Tuning a nanobody against an AbiEii/AbiGii family nucleotidyl transferase

The target, a nucleotidyl transferase of the AbiEii/AbiGii toxin family from Thermoleophilia: MASEPGFDPLAILRVLAHHTVPYVVVGGFAVAAHKVVRATRDLDLVTDRTWRAAQRLAAALIDLEAEPIGDEAVTWTPEVLARPINVRIATRYGEVHLLNATDGIPSYLAMDRVTVRVENVDVSVASLDAVRAMKRAAGRPKDLIDLAELEVIHGPAK

The starting nanobody, numbered sequentially along its chain: QVQLQESGGGLVQAGDSLRLSCAASGRTFRLVSAGWFRQAPGKEREFVAGITLSSGSTHYADFVKGRFTISRDNVKNTVYLQMNSLKPEDTAVYYCAASDGFVLLFLRSVFDYWGQGTQVTVSS

Here is the predicted structure of the unmutated complex.
Amino acid sequence: MASEPGFDPLAILRVLAHHTVPYVVVGGFAVAAHKVVRATRDLDLVTDRTWRAAQRLAAALIDLEAEPIGDEAVTWTPEVLARPINVRIATRYGEVHLLNATDGIPSYLAMDRVTVRVENVDVSVASLDAVRAMKRAAGRPKDLIDLAELEVIHGPAK
Amino acid sequence: QVQLQESGGGLVQAGDSLRLSCAASGRTFRLVSAGWFRQAPGKEREFVAGITLSSGSTHYADFVKGRFTISRDNVKNTVYLQMNSLKPEDTAVYYCAASDGFVLLFLRSVFDYWGQGTQVTVSS
Repeated sequence: MASEPGFDPLAILRVLAHHTVPYVVVGGFAVAAHKVVRATRDLDLVTDRTWRAAQRLAAALIDLEAEPIGDEAVTWTPEVLARPINVRIATRYGEVHLLNATDGIPSYLAMDRVTVRVENVDVSVASLDAVRAMKRAAGRPKDLIDLAELEVIHGPAK
Repeated sequence: QVQLQESGGGLVQAGDSLRLSCAASGRTFRLVSAGWFRQAPGKEREFVAGITLSSGSTHYADFVKGRFTISRDNVKNTVYLQMNSLKPEDTAVYYCAASDGFVLLFLRSVFDYWGQGTQVTVSS
């Protein structure tokens, strides 16, 4: 009888915006925001790790009814969220991944970004060059496919 | 597994209205995005309208020009296409499509599930 939540990344992003959480979207959603045709099933984020940003993220995660996925008992506190961590999160609107400790993914402060308007939401998204660099560093077959698609749409990397 | 079944097609006169329905069955709780496509004889299947099922946010092809409205009833697991001011050029087989992922660009390649289609014929 219990229904599973659908994936609504714009609902997630609206909660982040309501709490003024400093973030950059990376991964598959960012690739799609740069005009690659694909469906996305989770939302990948890099977040600012200052104490104030961690407080805002904690409040947003509580509103999202967030629960960590996996073995670790993670609490949504500024002490935890200010650390460089990776965590998969189940929310009322679908799955979010924090990627604040992944080789090849720049920190929030180092991440080049652009603002993309999606269905009346302004979304902070990794720049085209940043997406290409992250996919090149990851180097998995799916990342090479994304790089090829980006090259078709935007031309070769500089 | 999801099955989609369109209904509501038929023969109408130019200027008439029709409402198409797309009933989903199976594991429908996983669906995130849905849309309508159409294919006229000798032409490629083209996007008509799309919807994000949770929010109700909609997208339309330019040729729609406000004549068509996509909507959903999540209780009935049904998506609708209200087609007003029909023209002979709207004659096509109309297909319902769905995906379990979020879609930014509503192209046919992002949809995993398809119905069999329903014929709409608009006479002059």

All structures and binding changes here were computed, not measured in the lab.

Variant 1. G101N replaced a glycine in the nanobody's CDR3 that only grazed the target's A39, T40 and R41. Following this mutation, the nanobody was predicted to bind much more weakly, and the starting design remained the current lead. No reliable pose emerged. Glycine has no side chain, so it may fit a gap or a backbone bend that asparagine cannot.

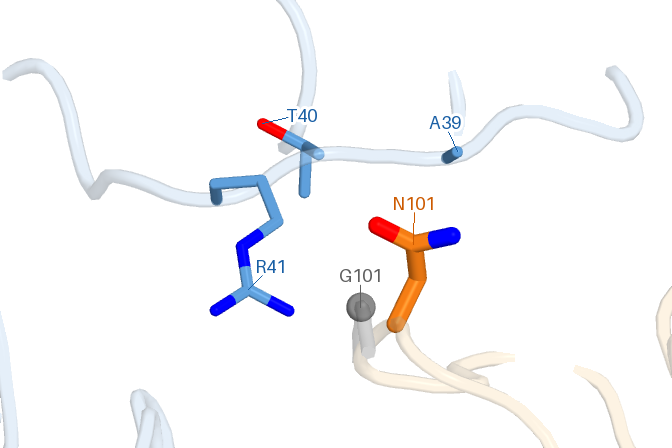
G101N beside target A39, T40 and R41, with the old residue in gray, the new one in orange and the target in blue. The close-ups each come from a single predicted structure, whose polar contacts are dashed; some don't hold up in repeat predictions, and the text doesn't count them.

Variant 2. G101E put a negative charge at the same position, near the target's positive R41. This mutation sharply weakened predicted affinity and was dropped. The model found no convincing complex, suggesting that any attraction to the arginine mattered less than space or backbone shape.

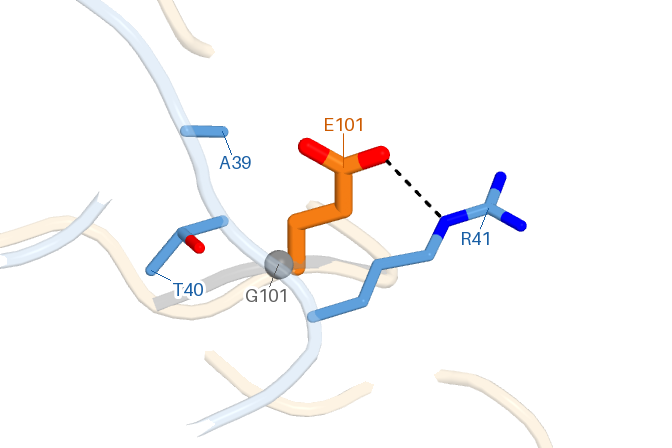
G101E beside target A39, T40 and R41.

Variant 3. V32I added one carbon to a CDR1 valine that rested against the target's F7. In its presence, predicted binding appeared diminished, so the valine stayed. Isoleucine reached target G6 as well as F7, and these contacts do not explain the decline.

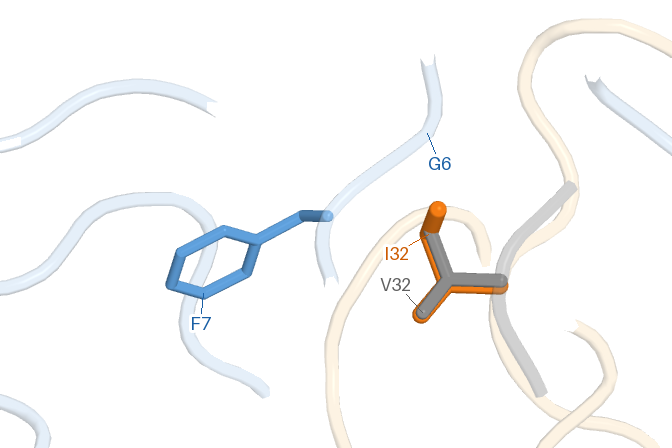
V32I beside target G6 and F7.

Variant 4. L104R replaced a CDR3 leucine nestled against the target's A32 and V118. The variant's modelled grip loosened greatly, and it was set aside. Its placement on the target was uncertain. Arginine was probably too long and too highly charged for this nonpolar patch, where its charge would be costly to bury.

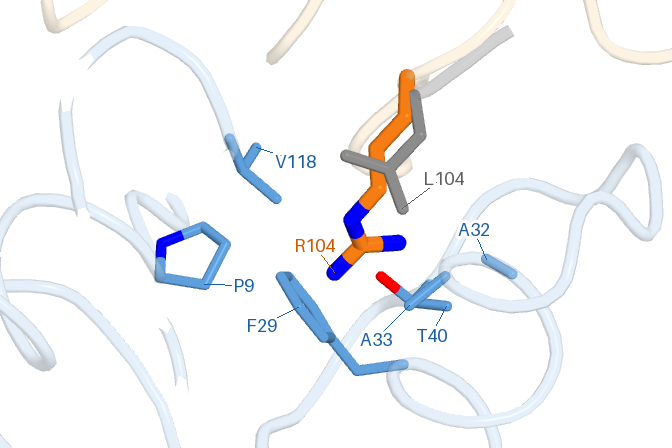
L104R laid onto the earlier design's pose, with target P9, F29, A32, A33, T40 and V118.

Variant 5. L107M changed a CDR3 leucine that leaned on the target's V37. This swap improved predicted binding, and the variant became the current lead. Methionine touched the same valine. Its flexible, unbranched side chain may have settled against that surface more comfortably while keeping the contact hydrophobic.

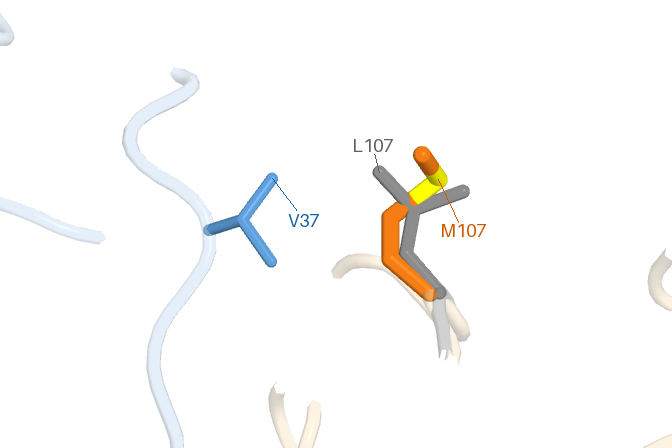
L107M beside target V37.

Variant 6. G101E was paired with L105M, which replaced a CDR3 leucine lying against the target's K35 and V37. Following these mutations, the nanobody was expected to bind far more weakly than the current lead, and neither was kept. No trustworthy pose was found. G101E had done similar damage alone, so this says little about methionine at 105.

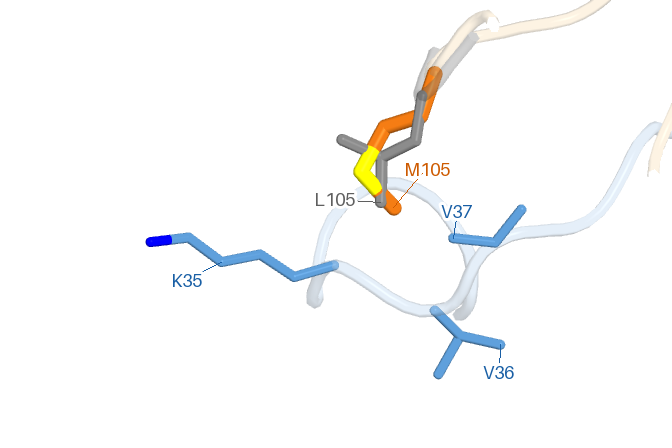
L105M beside target K35, V36 and V37.

Variant 7. G101Q tried an uncharged counterpart of glutamate at the glycine bordering target A39, T40 and R41. It greatly weakened predicted affinity and was discarded. Again the complex could not be modelled reliably. With neutral and acidic replacements faring alike, crowding or lost backbone freedom seemed a likelier cause than charge.

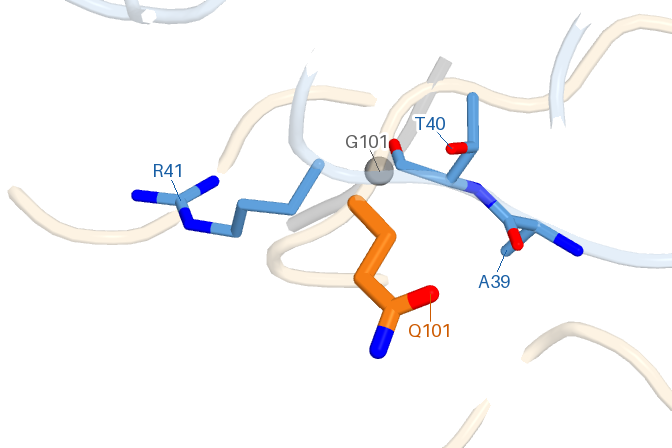
G101Q beside target A39, T40 and R41.

Variant 8. S54R replaced a CDR2 serine that hydrogen-bonded to the target's D8, while G101F put a ring on the glycine beside target A39 to R41. In their presence, computed binding appeared greatly diminished, and the current lead stood. There was no dependable pose. Given the earlier replacements at 101, phenylalanine was a plausible culprit, but the two effects could not be separated.

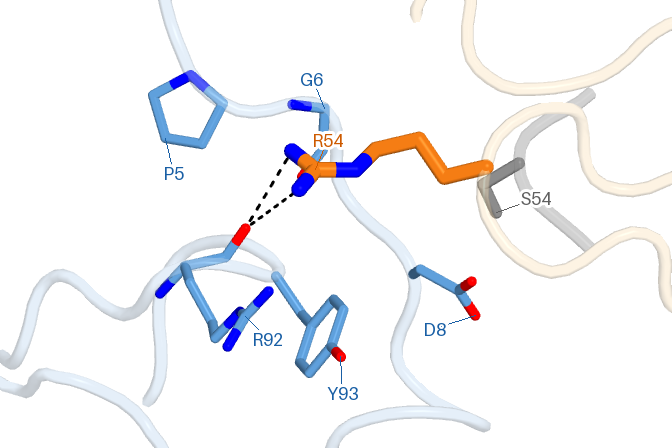
S54R with target P5, G6, D8, R92 and Y93.

Variant 9. S54N and S55A changed neighboring CDR2 serines, the first hydrogen-bonded to target D8 and the second brushing target D8 and E119. The predicted grip loosened considerably, so both serines stayed. Asparagine touched D8 without the hydrogen bond, and alanine made no lasting contact. Losing two small hydroxyl groups beside acidic residues may have hurt, though neither mutation was tested alone.

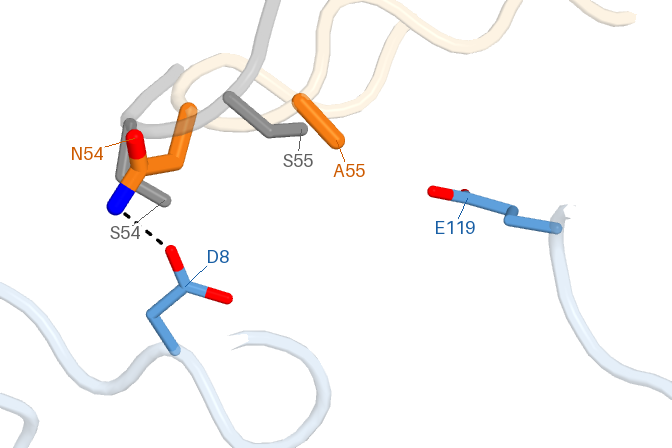
S54N and S55A beside target D8 and E119.

Variant 10. R30Q removed the charge from a CDR1 arginine that had no steady contact with the target. The change worsened predicted binding and was not carried forward. Glutamine made no stable contact either, but the nanobody's L104 lost its packing against target A33. The effect may have been indirect, through loop positioning or longer-range attraction to an acidic target.

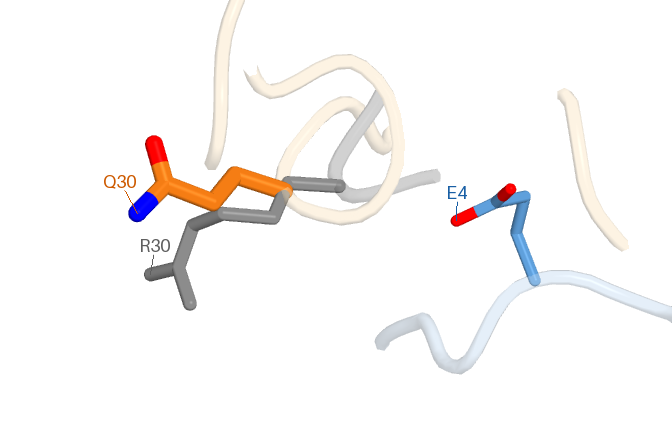
R30Q with target E4.

Variant 11. F102S replaced a CDR3 phenylalanine that sat among the target's F7, P9, L10 and F29, with a backbone-to-backbone hydrogen bond to target T40. Following this mutation, predicted binding was far weaker, and phenylalanine stayed. The model could not settle on a pose. Small, polar serine would leave that hydrophobic pocket largely empty, probably removing a central anchor.

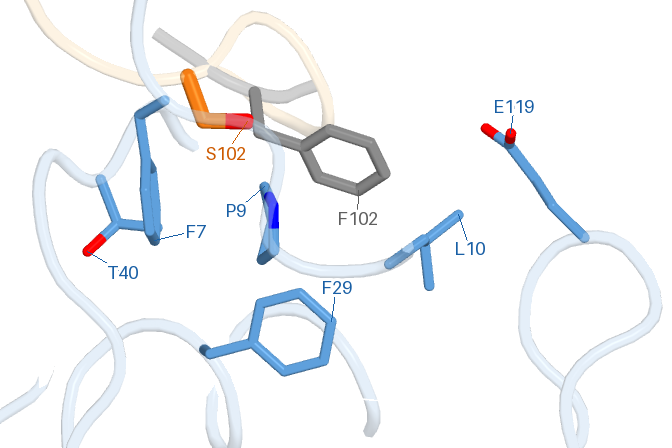
F102S with target F7, P9, L10, F29, T40 and E119.

Variant 12. V32I, at the valine touching target F7, was combined with R108P, at a CDR3 arginine with no regular target contact. Together they improved predicted affinity, and this variant became the current lead. Isoleucine again met target G6 and F7, while proline stayed clear of the target. The nanobody's V110 gained packing against target A39, and its S54 lost the hydrogen bond to target D8. Proline may have stiffened CDR3 in a useful shape. V32I had hurt by itself, but that was before L107M, and R108P was never tried alone, so the credit belongs to the combination.

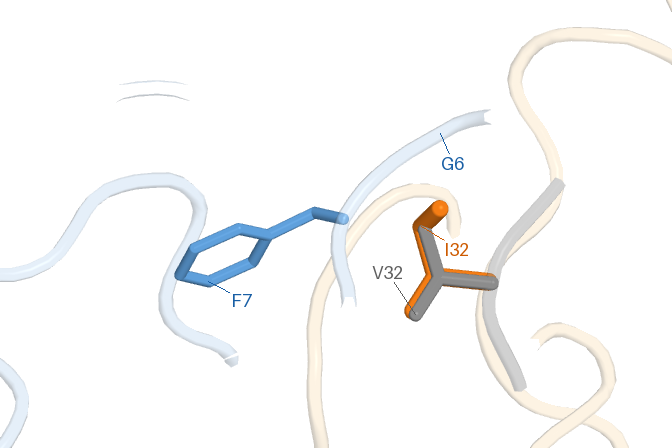
V32I beside target G6 and F7.

Variant 13. I32F enlarged the CDR1 residue against target G6 and F7, and V110W enlarged the CDR3 residue against target V37, R38 and A39. With both present, modelled binding appeared much diminished, and the pair was dropped. No credible complex formed. Either ring, or both, may have been too bulky for a spot that suited a smaller hydrophobic side chain.

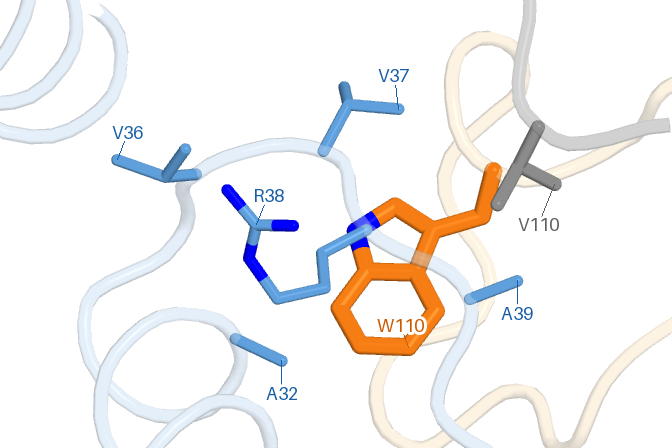
V110W with target A32, V36, V37, R38 and A39.

Variant 14. F102H put a different ring in place of the phenylalanine held by target F7, P9, L10 and F29. The computed grip loosened drastically, leaving the current lead unchanged. The pose was unreliable, as it had been with serine. Histidine is aromatic but smaller and more polar, so the pocket seems to need both bulk and hydrophobicity.

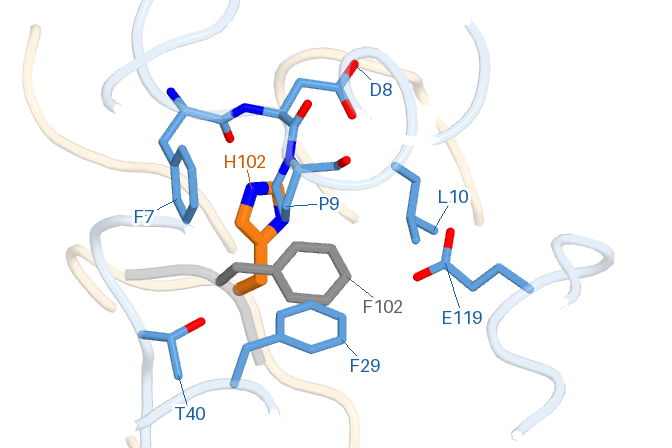
F102H laid onto the earlier design's pose, with target F7, D8, P9, L10, F29, T40 and E119.

Variant 15. S99T added a methyl group to a CDR3 serine that just skimmed the target's A39. This improved predicted binding, and the variant took over as the current lead. Threonine lightly touched target A39 and R41, and the nanobody's S54 gained packing against target G6. With so little direct contact, the branched side chain may have helped by steadying the base of the loop.

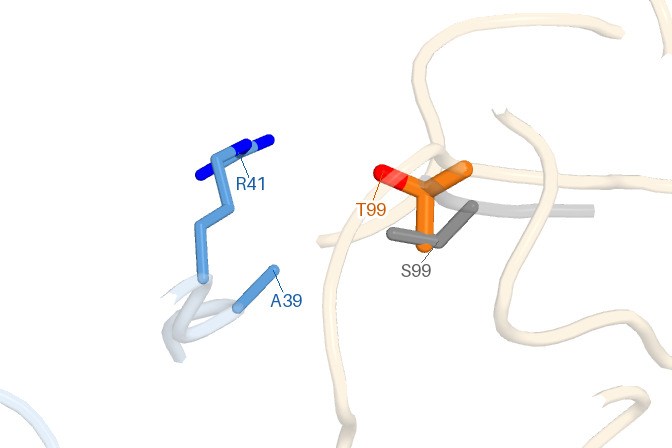
S99T beside target A39 and R41.

Variant 16. V103Y replaced a CDR3 valine in only glancing contact with target A39. Following the mutation, the nanobody was predicted to bind much more weakly, so valine was retained. The model gave no clear placement. Tyrosine may have crowded the target's loop or disturbed the nanobody's neighboring F102 and L104.

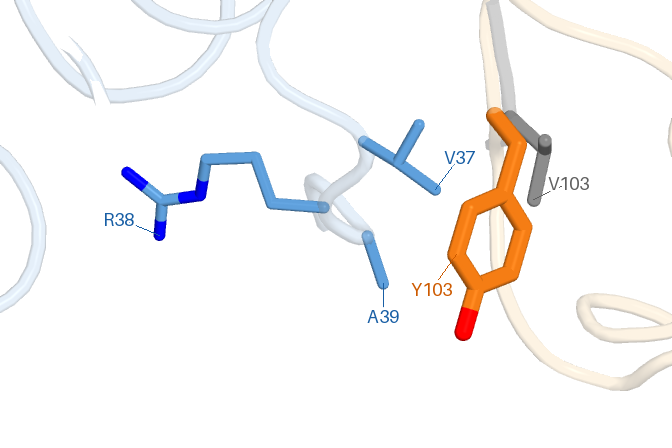
V103Y beside target V37, R38 and A39.

Variant 17. D100S replaced a CDR3 aspartate that formed a salt bridge with target R41, and G101A added a methyl to the glycine beside target A39 to R41. The pair severely weakened predicted affinity and was rejected. Serine made a hydrogen bond to R41 in place of the salt bridge, and alanine pressed against A39 and R41. The nanobody's T52 gained a hydrogen bond to target E119, but its S54 and V110 lost packing against target G6 and A39, respectively. The missing charge, the added methyl or both could have been responsible.

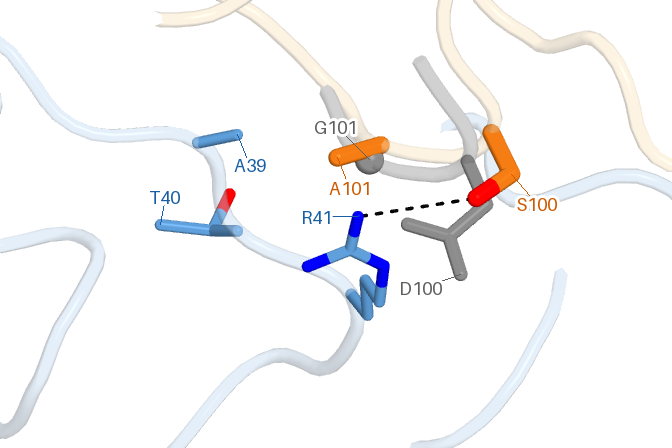
D100S and G101A beside target A39, T40 and R41.

Variant 18. S54D changed the CDR2 serine that by then rested on target G6 and hydrogen-bonded to the backbone of target F7. In its presence, predicted binding appeared strongly diminished, and serine stayed. Aspartate kept the hydrogen bond but lost the G6 packing, while the nanobody's L104 lost its packing against target A33 and V118. A larger side chain may fit poorly here, and this one may also have been repelled by target D8.

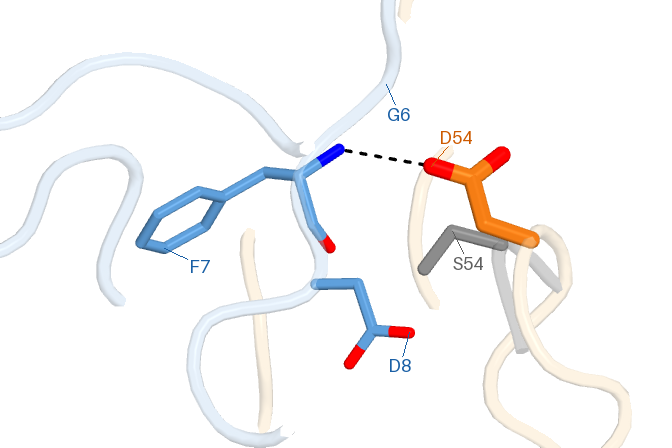
S54D beside target G6, F7 and D8.

The best design overall was variant 15, carrying V32I, S99T, L107M and R108P. It had a confidently modelled interface and was predicted to bind far better than the starting nanobody.

Its sequence: QVQLQESGGGLVQAGDSLRLSCAASGRTFRLISAGWFRQAPGKEREFVAGITLSSGSTHYADFVKGRFTISRDNVKNTVYLQMNSLKPEDTAVYYCAATDGFVLLFMPSVFDYWGQGTQVTVSS

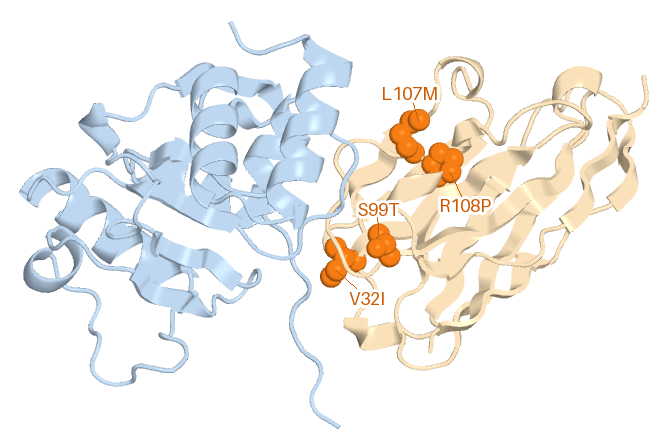
The final complex, with the target in pale blue, the nanobody in pale orange and side chains that differ from the start as orange spheres.

For this target, the predictions favor a hydrophobic CDR3 with polar contacts around it. Nanobody F102 fills the pocket of target F7, P9, L10 and F29 and pairs its backbone with target T40, while nanobody L104 covers target F29, A32, A33 and V118. The nanobody's L105, M107 and V110 gather around target V37, and its I32 meets target G6 and F7. At the edges, acidic D100 and D112 on the nanobody pair with target R41, and its S57 and H59 hydrogen-bond to target E119.

The predictions also favor keeping the nanobody's R30, S54 and G101, with threonine at 99 and proline at 108 alongside I32. They argue against polar residues at 102, arginine at 104, any side chain at 101, and bulky rings at 103 or at 32 and 110 together. Even positions that hardly touched the target mattered, so light contact should not be read as spare room.